Researcher: The target is a bacterial SprT-like domain-containing protein: MGNFKRMMETSFLIERIDYLQTARELIRQYGLKSKIKMGRGKDFGEYVPETDTVTIRPSYPNVKEFLMTVLHEIGHALDAKRLGVRKYIKKYTQAGTMAAYDGLDPHDDNKWEEKAERFAKKELSKWM

The starting design is a 64-residue minibinder: SEEENAREIIEIFREAMKNPGKVEEAEERLKAIKGKLSPEDQEVLREFNAIMFLQIRRAERRQQ

Here is the predicted structure of the unmutated complex.
Amino acid sequence: MGNFKRMMETSFLIERIDYLQTARELIRQYGLKSKIKMGRGKDFGEYVPETDTVTIRPSYPNVKEFLMTVLHEIGHALDAKRLGVRKYIKKYTQAGTMAAYDGLDPHDDNKWEEKAERFAKKELSKWM
Amino acid sequence: SEEENAREIIEIFREAMKNPGKVEEAEERLKAIKGKLSPEDQEVLREFNAIMFLQIRRAERRQQ
């Protein structure tokens, strides 16, 4: 039946789901102090290691996509924190260069993107 | 009814936003309602669980 779903969705729109503040709290749950901002790029999210900043969009198709997006970026931020920003940038760039050399996509076939996606999938199951 | 279940969940969330230090009580009340839901409605609830928890935790930080 659709009434339960409709009522939940409508109520949370009325309660003004604040994606920005929700993402901020999710980041904090992982022990991070990364900055959060709203962006307008084609990707659902982005992590900039140089400024330790996560970018999200004003809206998502559903809550699952929102959570996956933020968790994916948290995965990057955790790796950057563990390795240190300069080392993380170097290794990410090297992985992208190697993928491009092999005729692959420097982002989509980058092992650090795959790692962040695995992190997000694993963590999503804990949150949902 | 589906409507009664949704209203009860929404009211639990609103009360928790007012008294966020009692999030564990809200979780217990949600578990009781979850048992009444159809499998479809349980799946819908799962999408909102994280959002509700995170917003309540944010509200708690604002009061401290």

Where does it sit?

Modeller: On a largely helical surface. Binder helix 1 lies along target F4, M7, M8 and F12. Helix 3 runs from that patch past target L26, F66, L67 and W127 to the charged E25 and R28. Every structure and binding effect here is a computational prediction, with no experimental measurement behind it.

Researcher: With the starting design as the reference, is E3D/F48L/R57E likely to gain or lose affinity?

Modeller: It is predicted to lose affinity. Binder D3 still touches target M7, but L48 keeps only M8 and F12, losing the phenylalanine's contact with E9. Binder E57 puts a negative charge beside target E25, where arginine sat before, so repulsion may contribute.

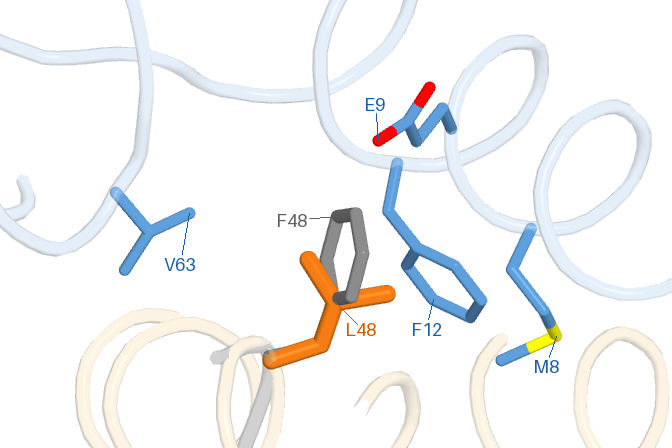
F48L near target M8, E9, F12 and V63, with the old side chain gray, the new one orange and target residues blue. In every panel, a dashed line is a polar contact in that particular model; the description keeps to bonds found in a majority of the models.

Researcher: Good or bad for binding: R14Q/A50Y/L54H?

Modeller: Very bad, by prediction, and no reliable pose emerges. The mutant gives up binder R14's salt bridge to target E15, puts a bulky ring where A50 meets target L67 and W127, and makes position 54 more polar beside target L26. Any of these could be responsible.

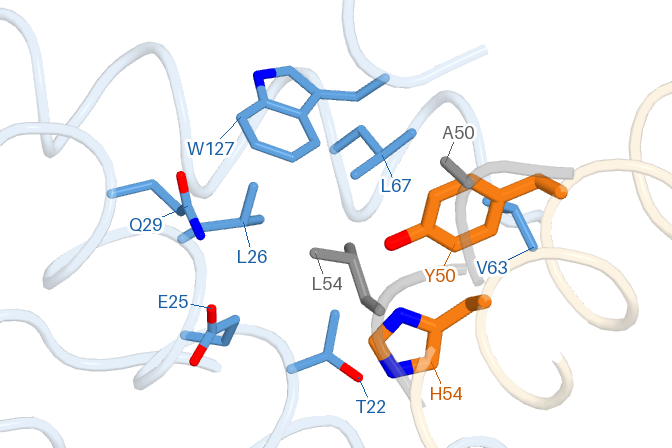
L54H and A50Y among target T22, L26, L67 and W127.

Researcher: Does E3N/E47N weaken the interaction?

Modeller: No, the modelled interaction is essentially unaffected. Binder position 3 keeps target M7 and adds a hydrogen bond to target N3, while position 47 goes from resting on target M128 to grazing it and V63. The small changes may cancel, and the reference stays.

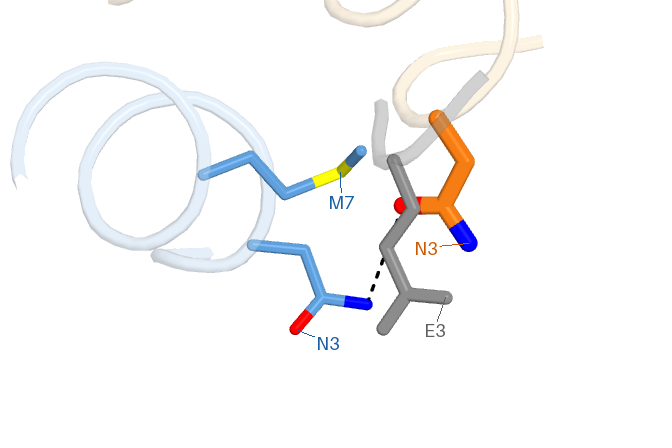
E3N beside target N3 and M7.

Researcher: Any binding benefit from R46D/A50L/R58E?

Modeller: Yes, a large predicted benefit, and this becomes the reference. Where alanine reaches only target L67 and W127, binder L50 also meets T22, L26 and F66, plausibly filling a hydrophobic hollow. Binder E58 replaces an arginine that bonds to target Q21 but sits near the like-charged R24, and forms a salt bridge with R28. Binder D46 keeps the contact with target M128. Both packing and charge look helpful, but their shares can't be separated.

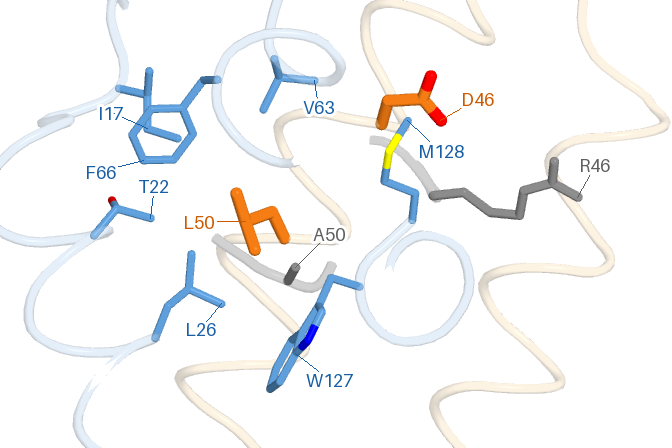
A50L and R46D with target T22, L26, F66, W127 and M128.

Researcher: Is affinity likely to rise or fall with R14N/E47R/F48I?

Modeller: It is expected to rise, so all three carry forward. In the outgoing reference, binder E47 touches target I17 and V63. Arginine instead lies along the target loop from I14 to I17, hydrogen-bonds to the backbone of I14 and E15, and forms a salt bridge with E9. Its long, positive side chain seems suited to backbone carbonyls and a nearby acid. Binder I48 trades target M8 and E9 for I14, keeping F12. Binder position 14 has no lasting contact before or after.

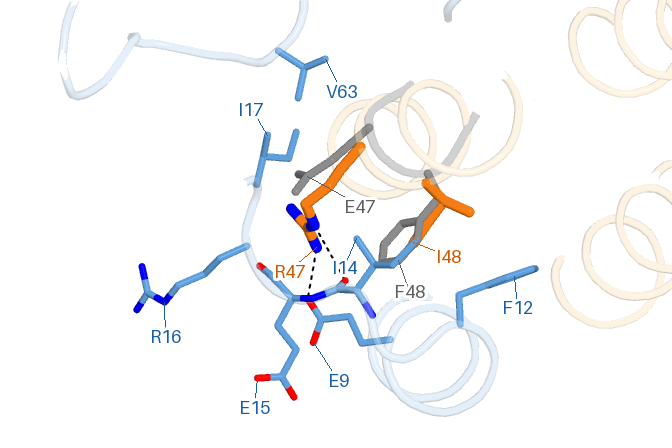
E47R and F48I with target E9, F12 and the I14 to I17 loop.

Researcher: Is L37G/R61Y good or bad for binding?

Modeller: The prediction is very bad, with no dependable placement. Glycine removes the binder side chain resting on target F4 and may loosen its own loop. Tyrosine removes binder R61's like charge near target R28, but any relief is not enough.

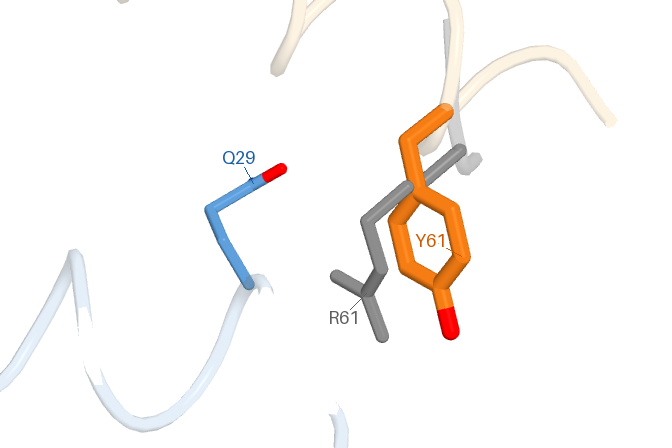
R61Y near target Q29, laid onto the earlier design's pose.

Researcher: Does E2L/A6W/L37N weaken the interaction?

Modeller: Yes, severely in the model, which cannot settle on a pose. All three binder positions touch target F4 in the reference. Leucine cannot make E2's hydrogen bonds to the target backbone at N3 and F4, tryptophan may crowd A6's space against F4 and M7, and asparagine makes a greasy contact polar.

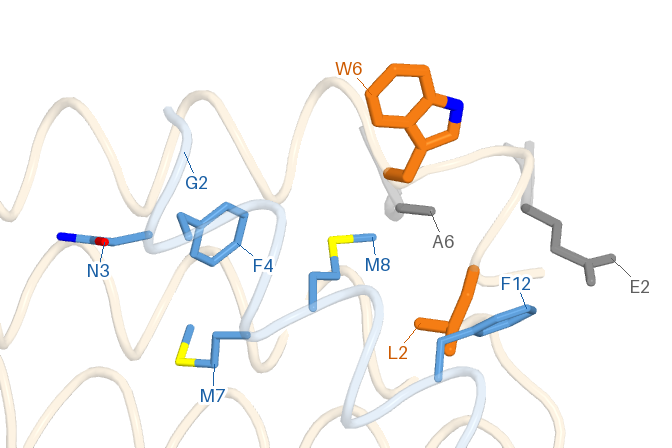
A6W and E2L near target N3, F4 and M7.

Researcher: Does binding benefit from E3D/E58F?

Modeller: No, it's a major predicted liability, and the pose becomes uncertain. Binder E3 hydrogen-bonds to target N3 in the reference, and aspartate has less reach. Phenylalanine cannot replace binder E58's hydrogen bond to target Q29 and may suit that polar edge poorly.

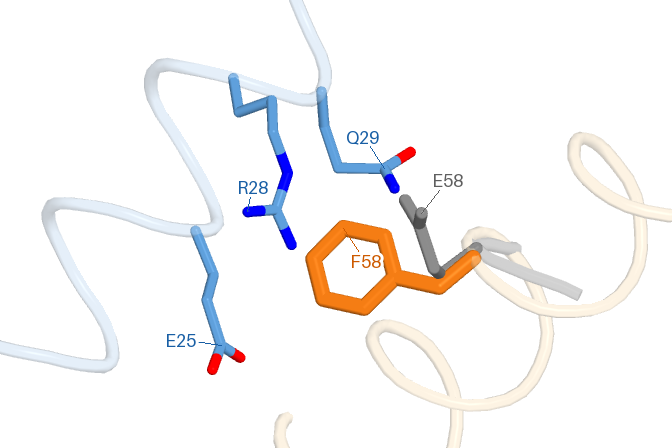
E58F near target E25, R28 and Q29, laid onto the earlier design's pose.

Researcher: Is E43L/N49G/L50V likely to gain or lose affinity?

Modeller: A large loss is predicted. Binder V50 retains only target L67 and W127, losing leucine's contacts with T22, L26, V63 and F66. That resembles the starting alanine and suggests that reach matters here. Binder G49 also loses target M128 and may destabilize its helix, while L43 loses a faint contact with target N62 and V63.

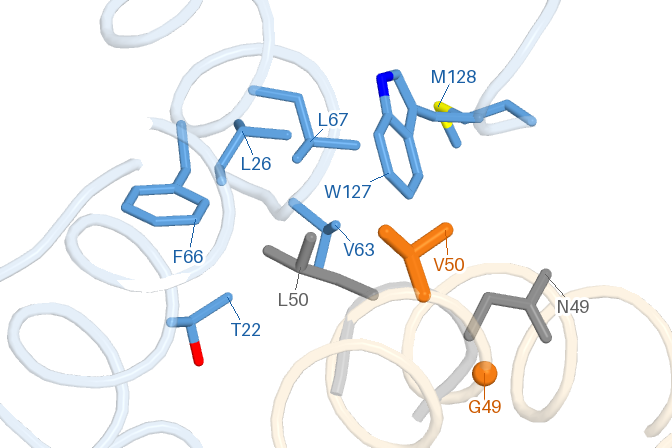
L50V and N49G with target T22, L26, F66, L67, W127 and M128.

Researcher: Good or bad: K34E/E43Q/L54F?

Modeller: Very bad in the prediction, with no trustworthy pose. Binder K34 and E43 only brush the target, whereas L54 sits against target E25, L26 and W127. A rigid ring may fit poorly there, though the other mutations could contribute.

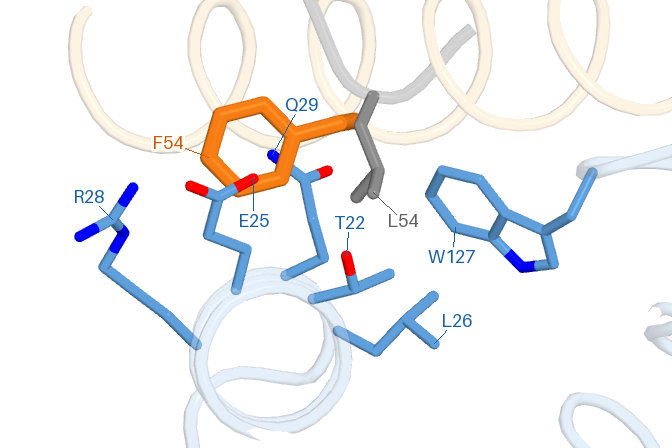
L54F near target E25, L26 and W127, laid onto the earlier design's pose.

Researcher: Does I9A/R47Q/N49Q weaken the interaction?

Modeller: Yes, the computed interaction is much weaker, and the binder shifts. Position 47 leaves target E9 and the I14 to I17 loop for K64, L67 and M128, suggesting that arginine helps anchor the pose. Binder A9 keeps target F4 but loses M8, and position 49 loses its hold on target M128.

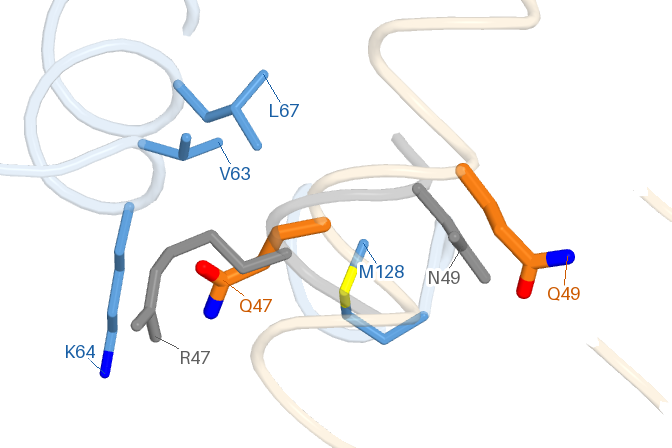
R47Q and N49Q near target K64, L67 and M128, with the old binder laid onto the new pose.

Researcher: Any binding benefit from N49I/M52V/R57W?

Modeller: None, it's a predicted liability. Binder I49 and V52 keep their predecessors' partners, target M128 and F12 respectively. Binder W57 keeps target W127 but loses arginine's contact with K126. Nearby, binder L50 loses target V63 and a backbone hydrogen bond to W127. The contacts single out no cause.

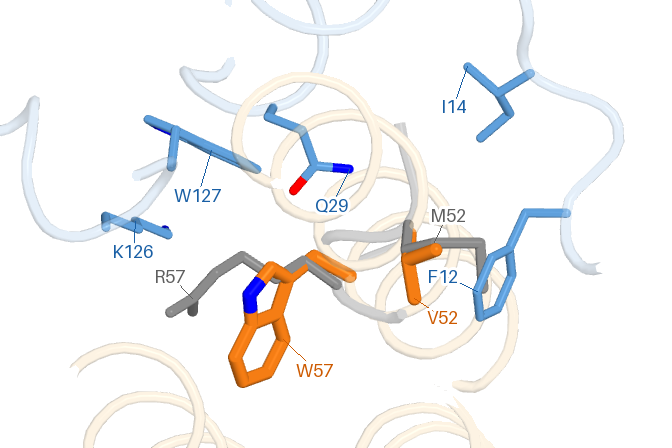
R57W and M52V with target F12, K126 and W127.

Researcher: Is E27N/N49Q likely to gain or lose affinity?

Modeller: It is predicted to gain, and becomes the reference. Binder E27 in helix 2 only skims target S125 and K126, whereas asparagine's amide, which can donate a hydrogen bond, bonds to the S125 backbone. Binder Q49 keeps target M128, and E43 gains packing on target V63. The new bond is a plausible cause, though neither mutation appears alone.

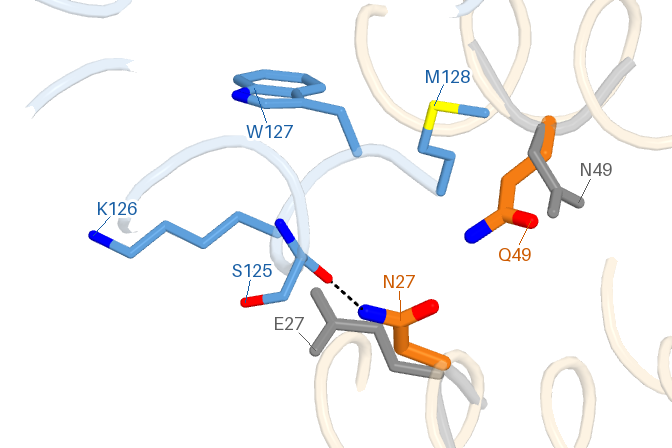
E27N and N49Q beside target S125, K126, W127 and M128.

Researcher: Good or bad for binding: E3M/L54Y/R62K?

Modeller: Very bad, as modelled. Binder Y54 touches target Q21 and E25, abandoning leucine's hydrophobic partners L26 and W127. The binder's N27 hydrogen bond and R47 salt bridge also disappear. Binder M3 keeps target M7 and position 62 has no stable contact either way, so tyrosine is the leading suspect.

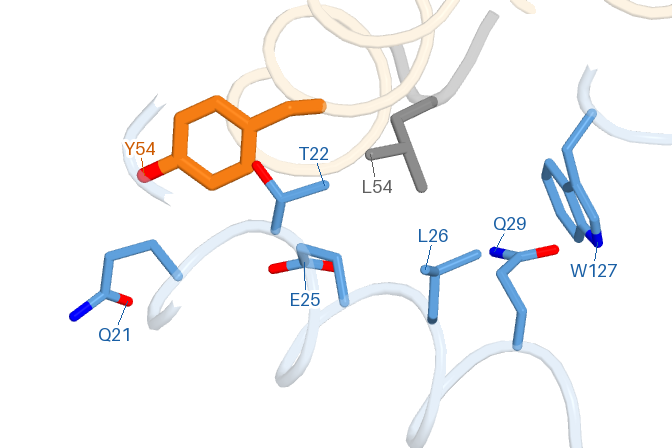
L54Y among target Q21, E25, L26 and W127.

Researcher: Does E3S/K31V/L54D weaken the interaction?

Modeller: Yes, it is predicted to weaken sharply, leaving no credible pose. Aspartate would put a charge against target L26 and W127, next to the acidic E25. Serine shortens the binder side chain that meets target M7, while binder K31 has only marginal contacts to lose.

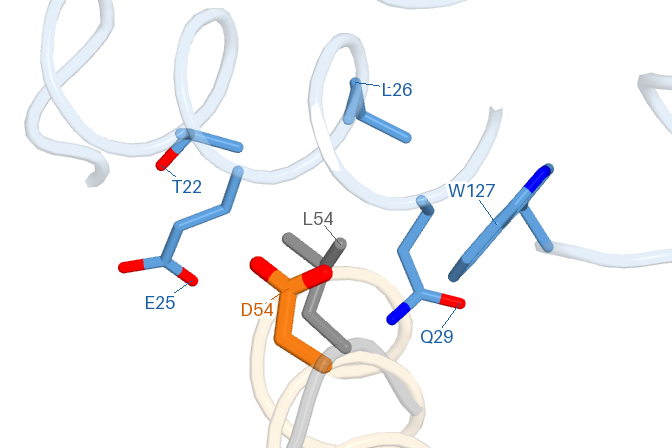
L54D near target E25, L26 and W127, laid onto the earlier design's pose.

Researcher: Is there a binding benefit from K31E/L54G/E58S?

Modeller: No, the expected cost is large, and the binder has no well-defined position. Glycine removes binder L54's packing, and serine gives up E58's salt bridge to target R28 and probably its bond to Q29. The charge reversal at binder 31 affects only a glancing contact.

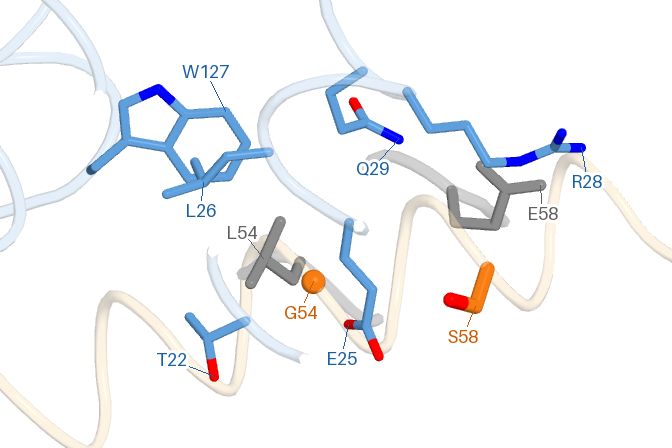
L54G and E58S near target L26, R28, Q29 and W127, laid onto the earlier design's pose.

Researcher: Will E2A/K34Y/E43D likely gain or lose affinity?

Modeller: It is predicted to lose heavily, with the pose unresolved. In the reference, binder E2 and E43 hydrogen-bond to the target backbone at F4 and V63 respectively. Alanine cannot make such a side-chain bond, and aspartate may fall short. Tyrosine adds bulk where binder K34 just brushes target M128.

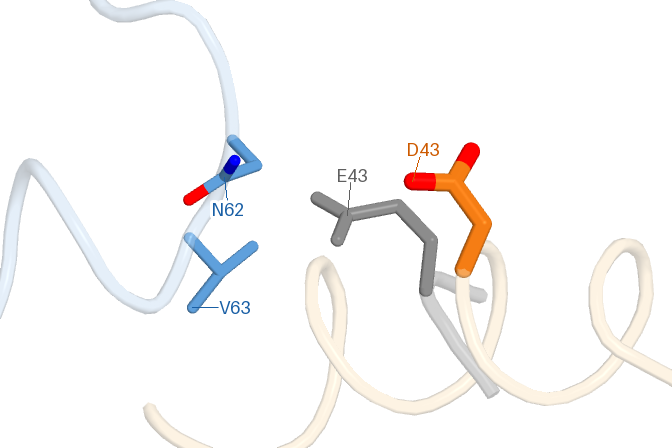
E43D near target N62 and V63, laid onto the earlier design's pose.

Researcher: Is R47Q/R61E/R62K good or bad?

Modeller: Very bad for predicted binding. The pose shifts, and binder Q47 again lands on target K64, L67 and M128, away from E9 and the loop. The same move with different accompanying mutations strengthens the case for arginine. Binder E61 touches target R28 without the former like charge, but that does not compensate, and K62 makes no consistent contact.

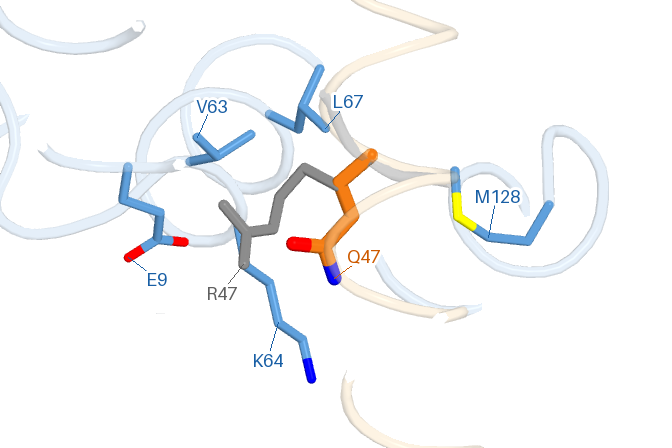
R47Q with target E9, K64, L67 and M128, the old binder laid onto the new pose.

Researcher: Does L37F/R47E/L54P weaken the interaction?

Modeller: Yes, greatly in the prediction, and no convincing pose remains. Glutamate replaces the arginine paired with target E9, proline probably distorts binder helix 3 beside target L26 and W127, and phenylalanine enlarges the side chain facing target F4. The starting design does bind in the model with E47, so that mutation may not explain the whole loss.

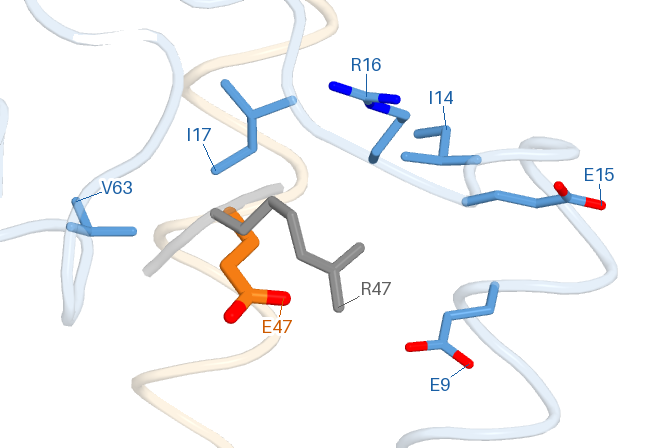
R47E near target E9 and the I14 to I17 loop.

Researcher: Which design comes out best overall?

Modeller: The one carrying R14N/E27N/R46D/E47R/F48I/N49Q/A50L/R58E, with a confidently modelled interface and far better predicted binding than the start. Its sequence is: SEEENAREIIEIFNEAMKNPGKVEEANERLKAIKGKLSPEDQEVLDRIQLIMFLQIREAERRQQ

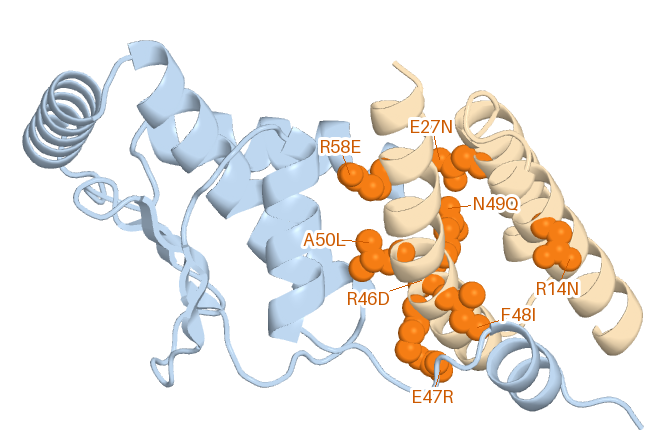
The final complex, with the target pale blue, the binder pale orange and side chains that differ from the start as orange spheres.

Researcher: What does this target want from a binder?

Modeller: The predictions favor two hydrophobic contact areas. Binder A6, I9, I10, F13, L37, V44, I48 and M52 cover the target's F4, M7, M8 and F12 patch. Leucines at binder 50 and 54 fit the surface around target L26, F66, L67 and W127.

Around these, they favor arginine at binder 47 for target E9 and the neighboring loop, glutamate at 58 for target R28 and Q29, and backbone-binding side chains at E2, N27 and E43.

They disfavor shrinking binder 50 to valine or alanine, losing arginine at 47, placing an acid at 57 beside target E25, and putting aromatic, polar or helix-breaking residues at 54. Every mutant combines several mutations, so each single-position preference remains an inference.